Substitutions in a minibinder against a DNA methyltransferase

The target was a DNA methyltransferase from Alphaproteobacteria.

Target sequence: MGPFDLIYADPPWKFASNSAAKPGRNPRRHYACMSDAEICALPVRDWAAKDALLLMWTTAPMLARSMAVPPAWGFKYVSQVVWIKDRIGTGYWARNRHELLLICKRGRLPLPKPCPFPDSVISGQQREHSRKPDEIVRRIEAAWPCQRKLELFARTTRRGWESWGNEVDKFSAAGASE

Starting binder sequence: GVEEALEELDAEMQKFALKVAALMLQLADAVVEGGEGAKAARKRLKKVAKVNAKVTKEFMKKEDELYDKLQ

Here is the predicted structure of the unmutated complex.
Amino acid sequence: MGPFDLIYADPPWKFASNSAAKPGRNPRRHYACMSDAEICALPVRDWAAKDALLLMWTTAPMLARSMAVPPAWGFKYVSQVVWIKDRIGTGYWARNRHELLLICKRGRLPLPKPCPFPDSVISGQQREHSRKPDEIVRRIEAAWPCQRKLELFARTTRRGWESWGNEVDKFSAAGASE
Amino acid sequence: GVEEALEELDAEMQKFALKVAALMLQLADAVVEGGEGAKAARKRLKKVAKVNAKVTKEFMKKEDELYDKLQ
């Protein structure tokens, strides 16, 4: 698998209250969570090109814990984008859990021209639980149109991208795909 | 040596990036809370993003120069 020039990852972080091996208080979650150690142990280093970009999602509370992942995969964390989420308007108590897209690199990469995230901030309505804004993907594709791309921990397949993840085939099955 | 300088630069880049991330999250909270502080927070957030882009570009240039010395 690989080498990939760009890896876009949304790791399924494990919280103390859930486990893929045990029924938890969140039975509606449709993907297996992984411990920090399990995520770090993935051989992403072997999949990445000598000069490669890693774009990895984390949340505000997970930021400190997630810092172990880029170096474990052979990447240096160098910048970020903040996603400012809408409030949940369904009577659920407001959760303003901003997410960060960590920008990490390996090797010598020129800065993209033009900058894909000039404001370092994206606002957008959350349409589905855990779904990231399509605007991010569009900007990635515009900034790096020719790079070989992997979506890591993918929930669905995506045209122009290779995909890896436990949930990919489940969501790609008839009647569940996008 | 050059390898030690790259490690030091990486540590500086990460330390700066973490400070920016913390500040951006704090400002993002203020934007979402609304009220009189939201407009000021959004303005500060834009300034922080511009400073981050400039400083990150400077770090990347220094890194590239160090890679030249490794070659």

All structures and binding outcomes here were predicted by computation, and none was measured.

Variant 1. L25S and D64E were made in the starting binder, the first parent. L25 had rested against target A60, H98 and L100, and D64 had formed a salt bridge with target R108. The variant came out behind in the prediction. E64 kept the bridge, while S25 exchanged its packing for a hydrogen bond to H98, so lost hydrophobic contact was the likelier cost.

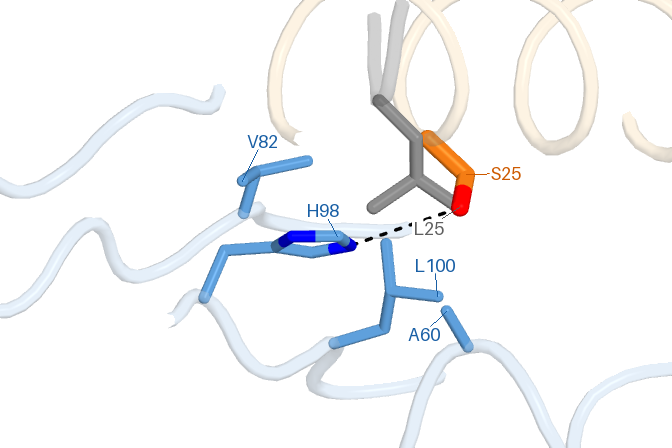
L25S beside target A60, H98 and L100, with the old side chain gray, the new one orange and target residues blue. Here and below, any dashes link polar atoms that lie close in one sampled model; the text follows the consensus of the predictions, so the two can differ.

Variant 2. L25F and Y67W enlarged the same leucine and a tyrosine that had lain against target G107 and R108. Predicted affinity fell sharply. F25 reached target L63, but binder D29 and V32 lost their contacts with target H98, and W67 kept only R108. The larger rings may have shifted the binder out of place.

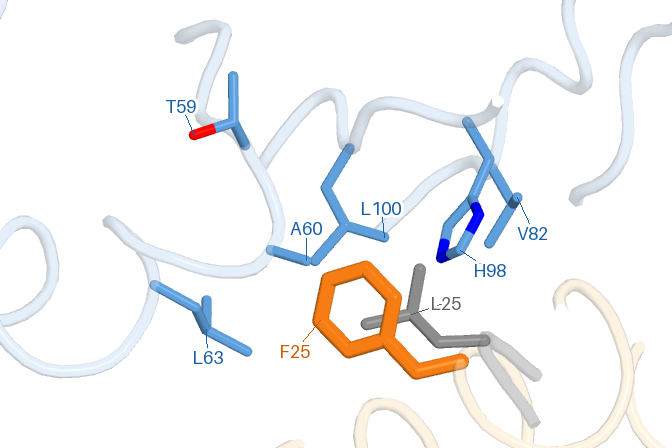
L25F among target A60, L63, H98 and L100.

Variant 3. A17I, D29E, R42E and M60V were combined. On the target, A17 had contacted Y77 and V78, D29 had hydrogen-bonded to H98, R42 had grazed S123, and M60 had leaned on K105 and L111. The set was predicted to be very damaging. The binder could not be placed reliably, leaving crowding by I17 as only one possible cause.

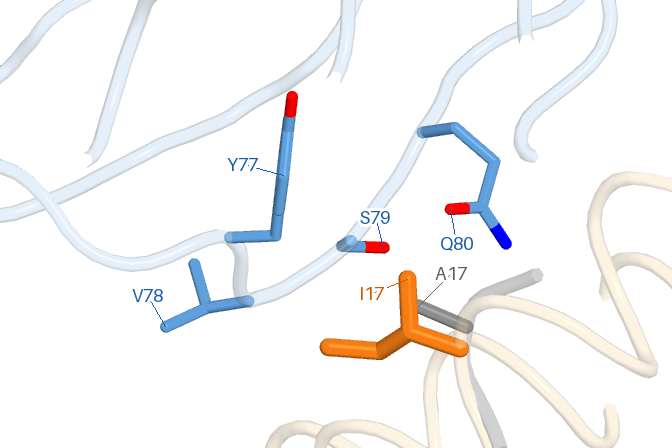
A17I beside target Y77, V78, S79 and Q80.

Variant 4. D29N, T56S, E63Y and D64Y replaced a hydrogen-bond partner of target H98, a threonine near target V78 and S79, and the acids paired with target K105 and R108. This variant came out far behind in the prediction. Its binding position was uncertain, but removing the negative charges opposite those basic residues was a plausible cause.

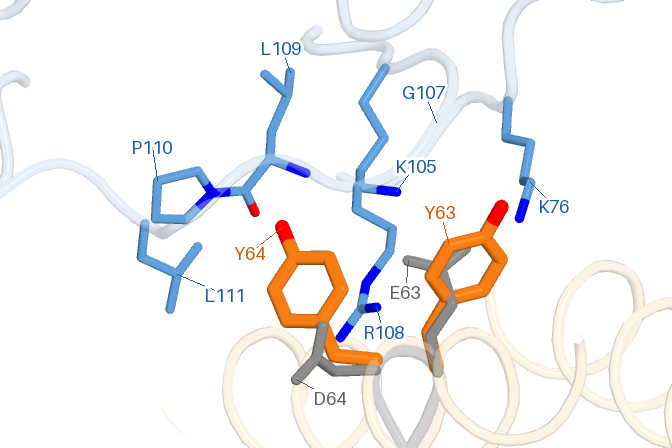
D64Y and E63Y overlaid on the parent's pose, near target K105, R108 and L111.

Variant 5. M60F and E63L changed the methionine lying against target K105 and L111 and the glutamate bridged to K105. Together they were expected to hurt badly. No dependable arrangement emerged. Leucine could not have kept the salt bridge, though the rigid ring at binder position 60 may also have fitted poorly.

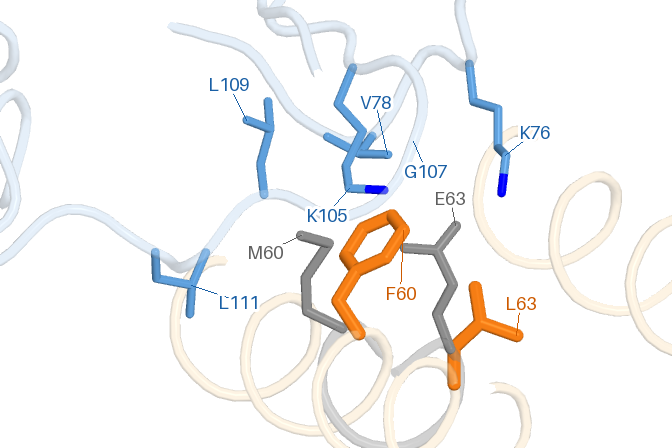
M60F and E63L overlaid on the parent's pose, near target V78, K105 and L111.

Variant 6. L18M altered a leucine touching target M67 and Y77, and D64S removed an acid paired with target R108. Predicted affinity fell. M18 kept the same neighbours, while S64 hydrogen-bonded to R108. A neutral hydroxyl may have been a poor substitute for the charge, but its effect was not isolated.

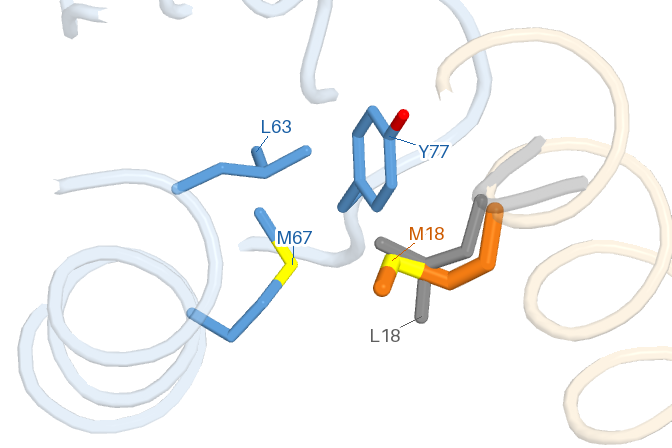
L18M beside target L63, M67 and Y77.

Variant 7. V20A, D29S, E33A and A49G all shortened side chains. V20 had brushed target Q80, D29 had hydrogen-bonded to target H98, E33 had no consistent partner, and A49 had grazed target S120. The combination was predicted to be advantageous and became the parent. The G49 backbone hydrogen-bonded to S120, and binder A17 and N52 gained hydrogen bonds to Q80, although S29 only skimmed H98. Less bulk at positions 20 and 49 probably let both helices settle closer.

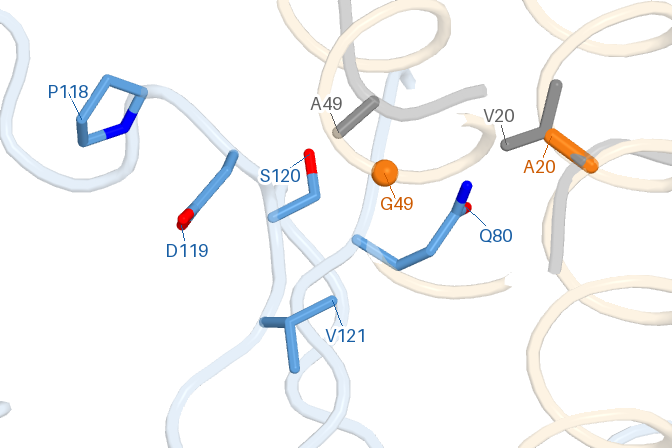
A49G and V20A near target Q80, D119 and S120.

Variant 8. D10P, Q14I, S29A and K61M were made in the new parent. D10 had been salt-bridged to target K76. The others had touched the target lightly, Q14 at K76 and Y77, S29 at H98, and K61 at L111. The prediction put this variant far behind. Its placement was unresolved, but proline would remove the charge pair and might distort the first helix.

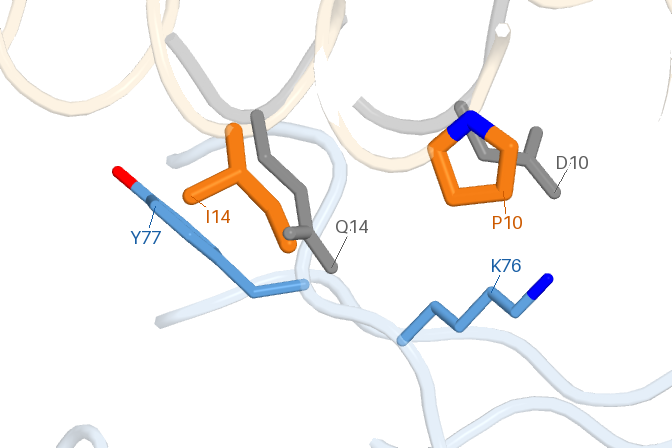
Q14I and D10P overlaid on the parent's pose, beside target K76 and Y77.

Variant 9. D10A, A17G, L25F and Y67R came together. On the target, D10 had paired with K76, A17 had bonded to Y77 and Q80, L25 had met A60 and L100, and Y67 had covered G107 and R108. Predicted affinity dropped steeply. A10 and G17 retained only faint contact, F25 lost L100, and R67 sat near target K76 and K105. Lost contacts and charge repulsion probably both contributed.

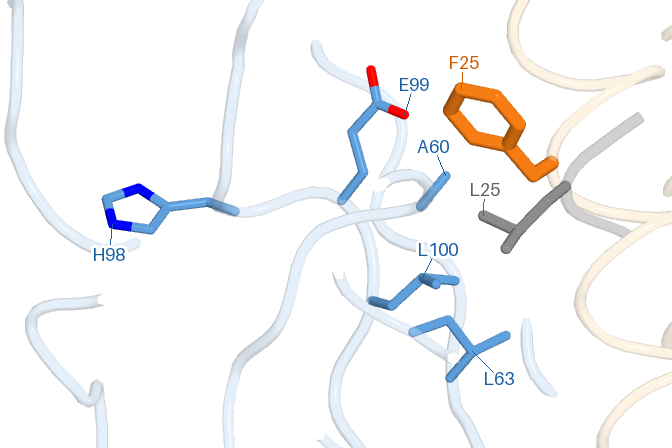
L25F near target A60, L63, H98 and L100.

Variant 10. A28V enlarged an alanine set against target H98, and E63Q neutralized the partner of target K105. The pair was predicted to be severely damaging. No trustworthy complex was obtained. Glutamine has nearly the shape of glutamate, which pointed to the missing charge, to crowding by the branched valine, or to both.

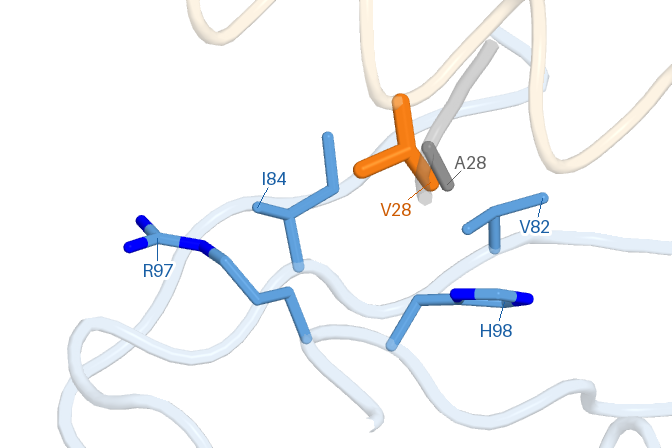
A28V beside target V82, I84, R97 and H98.

Variant 11. The substitutions were M13R, A17Q, L18I and Y67R. On the target, M13 had touched V78, A17 had engaged Y77 and Q80, L18 had met M67 and Y77, and Y67 had lain along G107 and R108. A large fall in predicted affinity followed. The binding geometry was uncertain, though long polar side chains at positions 13 and 17 seemed ill suited to the close, largely nonpolar fit there.

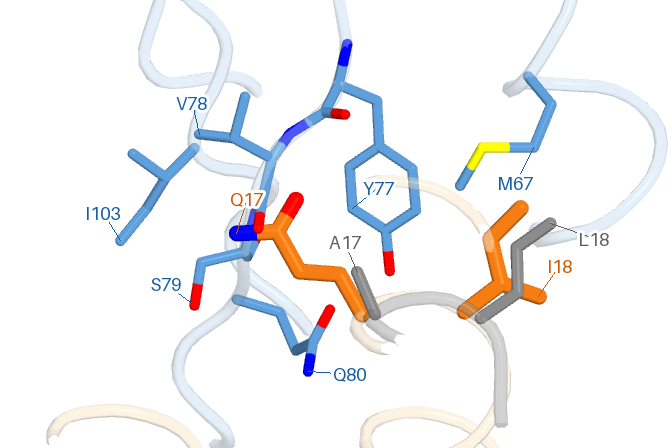
A17Q and L18I overlaid on the parent's pose, near target M67, Y77, V78 and Q80.

Variant 12. L6I changed a residue with no lasting target contact, and A21L enlarged one resting on target Q80. The variant came out ahead in the prediction and was carried forward as the parent. I6 still had no steady partner, whereas L21 kept Q80 and reached target L63 and L100. Filling this hydrophobic space was the likely gain, even though binder L18 lost target M67 and binder L25 lost target A60. Binder D10 also gained a salt bridge to target K105.

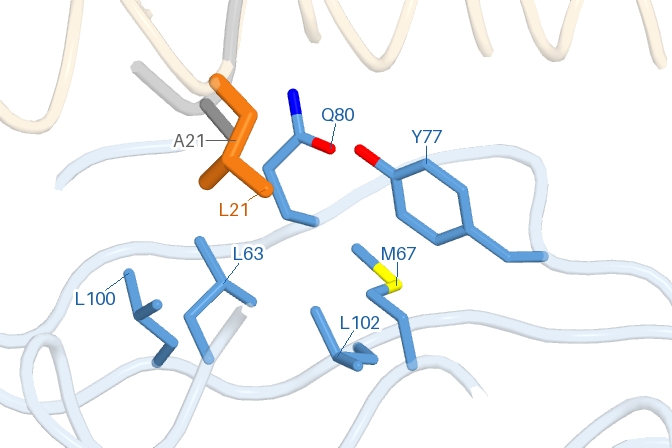
A21L among target L63, Y77, Q80 and L100.

Variant 13. A28S, V32Y, K46A and E63D were introduced. On the target, A28 had contacted H98, V32 had leaned on R97, K46 had grazed D119, and E63 had paired with K105. The set was predicted to be tolerated, with essentially no change, and the parent was retained. S28 added a hydrogen bond to H98, D63 kept the bridge, and Y32 extended to target I84, W93, H98 and the K85 backbone. The contacts did not explain why no gain followed.

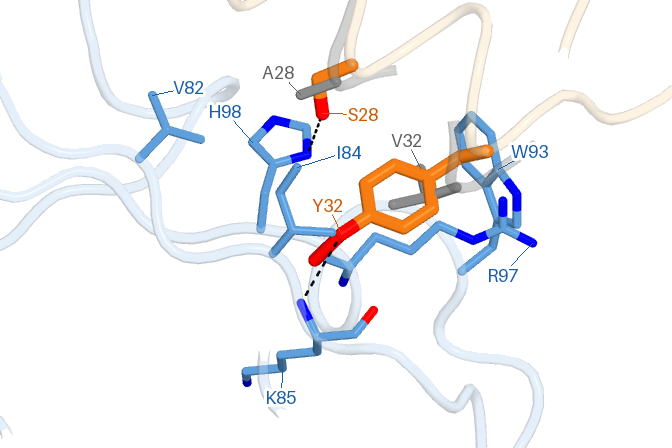
V32Y and A28S near target I84, K85, W93, R97 and H98.

Variant 14. M13K and A20K put lysines where methionine had covered target V78 and alanine had brushed target Q80. They were expected to hurt greatly. The binder had no well-defined position. Burying charge at either site, or restoring bulk at position 20, could have been responsible.

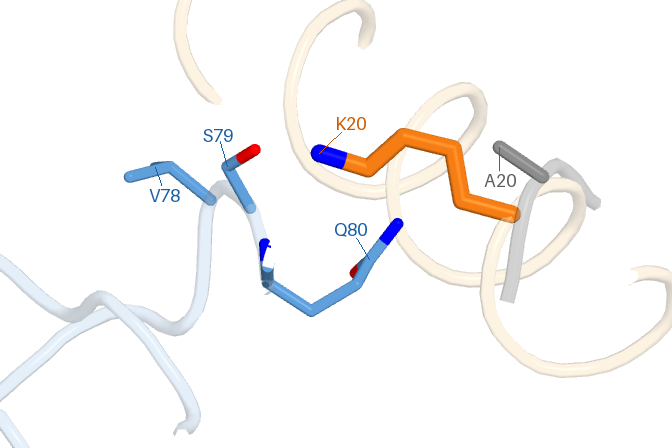
A20K overlaid on the parent's pose, beside target V78, S79 and Q80.

Variant 15. E7N, L18E, A20N and A53Y were combined. On the target, E7 had been salt-bridged to K76, L18 had touched Y77, A20 had skimmed Q80, and A53 had nestled against P118 and D119 while bonding to S120. The prediction placed the variant behind the parent. N7 held K76 by only a hydrogen bond, E18 and N20 kept their neighbours, and Y53 met target C115 and P118 but lost D119 and S120. The cost may have been spread across several sites.

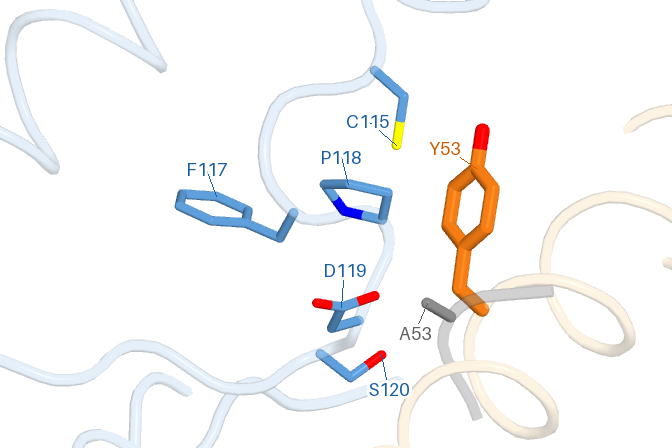
A53Y near target C115, P118, D119 and S120.

Variant 16. L21H replaced the leucine among target L63, Q80 and L100, and N52S shortened an asparagine hydrogen-bonded to target S79, Q80 and S120. Predicted affinity fell a long way. H21 touched L63 and bonded to target Y77 but lost Q80 and L100, while S52 bonded only to Q80. Binder A17 also lost its backbone hydrogen bonds. Both the central packing and the adjoining polar network appeared to suffer.

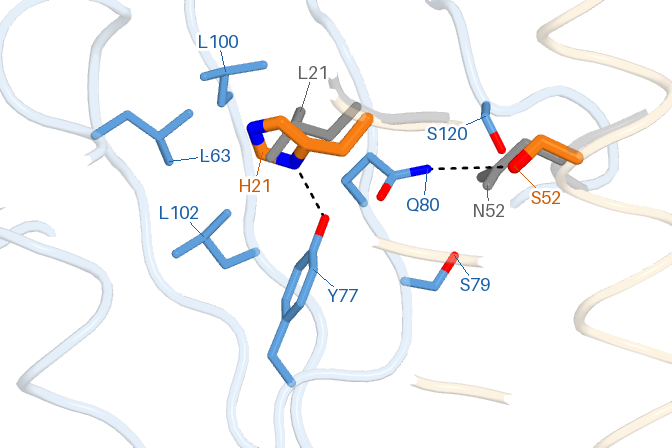
L21H and N52S with target L63, Y77, S79, Q80, L100 and S120.

Variant 17. M24Q and L25T placed polar groups where M24 had lain against target V82 and S120 and L25 against target L100. The pair was predicted to be damaging. Q24 kept V82 and hydrogen-bonded to target Q80 and S120, but binder A17 and N52 lost their bonds to Q80, and T25 hardly reached the target. The new bonds seemed to displace existing ones while packing was lost.

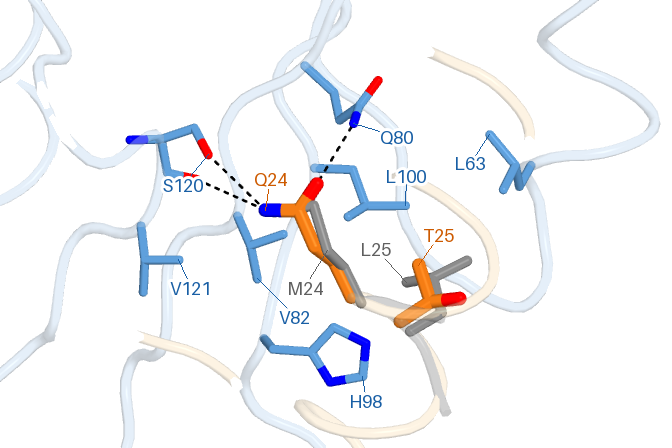
M24Q and L25T near target Q80, V82, H98, L100 and S120.

The best design was variant 12, which came out far ahead of the starting binder in the prediction and had a confidently modelled interface. It carried V20A, D29S, E33A and A49G from variant 7, together with L6I and A21L.

Final binder sequence: GVEEAIEELDAEMQKFALKALALMLQLASAVVAGGEGAKAARKRLKKVGKVNAKVTKEFMKKEDELYDKLQ

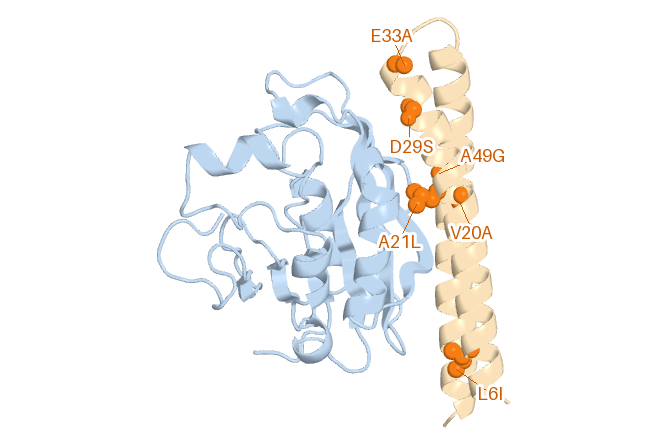
The final complex, with the target pale blue, the binder pale orange and side chains that differ from the start shown as orange spheres.

The predictions favored a hydrophobic face on the binder's first helix, with M13, L18, L21, M24 and L25 covering target V78, Y77, L63, V82 and L100. Leucine looked best at positions 21 and 25, and variants with either a small polar residue or phenylalanine at 25 fell behind. Small residues were favored at binder positions 17, 20, 49 and 53, probably because they allowed a close approach and let the backbone and N52 hydrogen-bond around target Q80 and S120. Target K76, K105 and R108 were best matched by acids at binder positions 7, 10, 63, 64 and 68, with tyrosine at 67. Aspartate was tolerated at 63, whereas every variant without an acid there fell far behind.

The predictions disfavored charged or polar residues on the hydrophobic face, bulk at the closely fitting positions, proline in the first helix and arginine beside the target's basic patch. Extra contacts, such as those of a tyrosine at binder position 32, did not by themselves ensure higher predicted affinity. Because every variant held several substitutions, each preference at a single position remained an inference.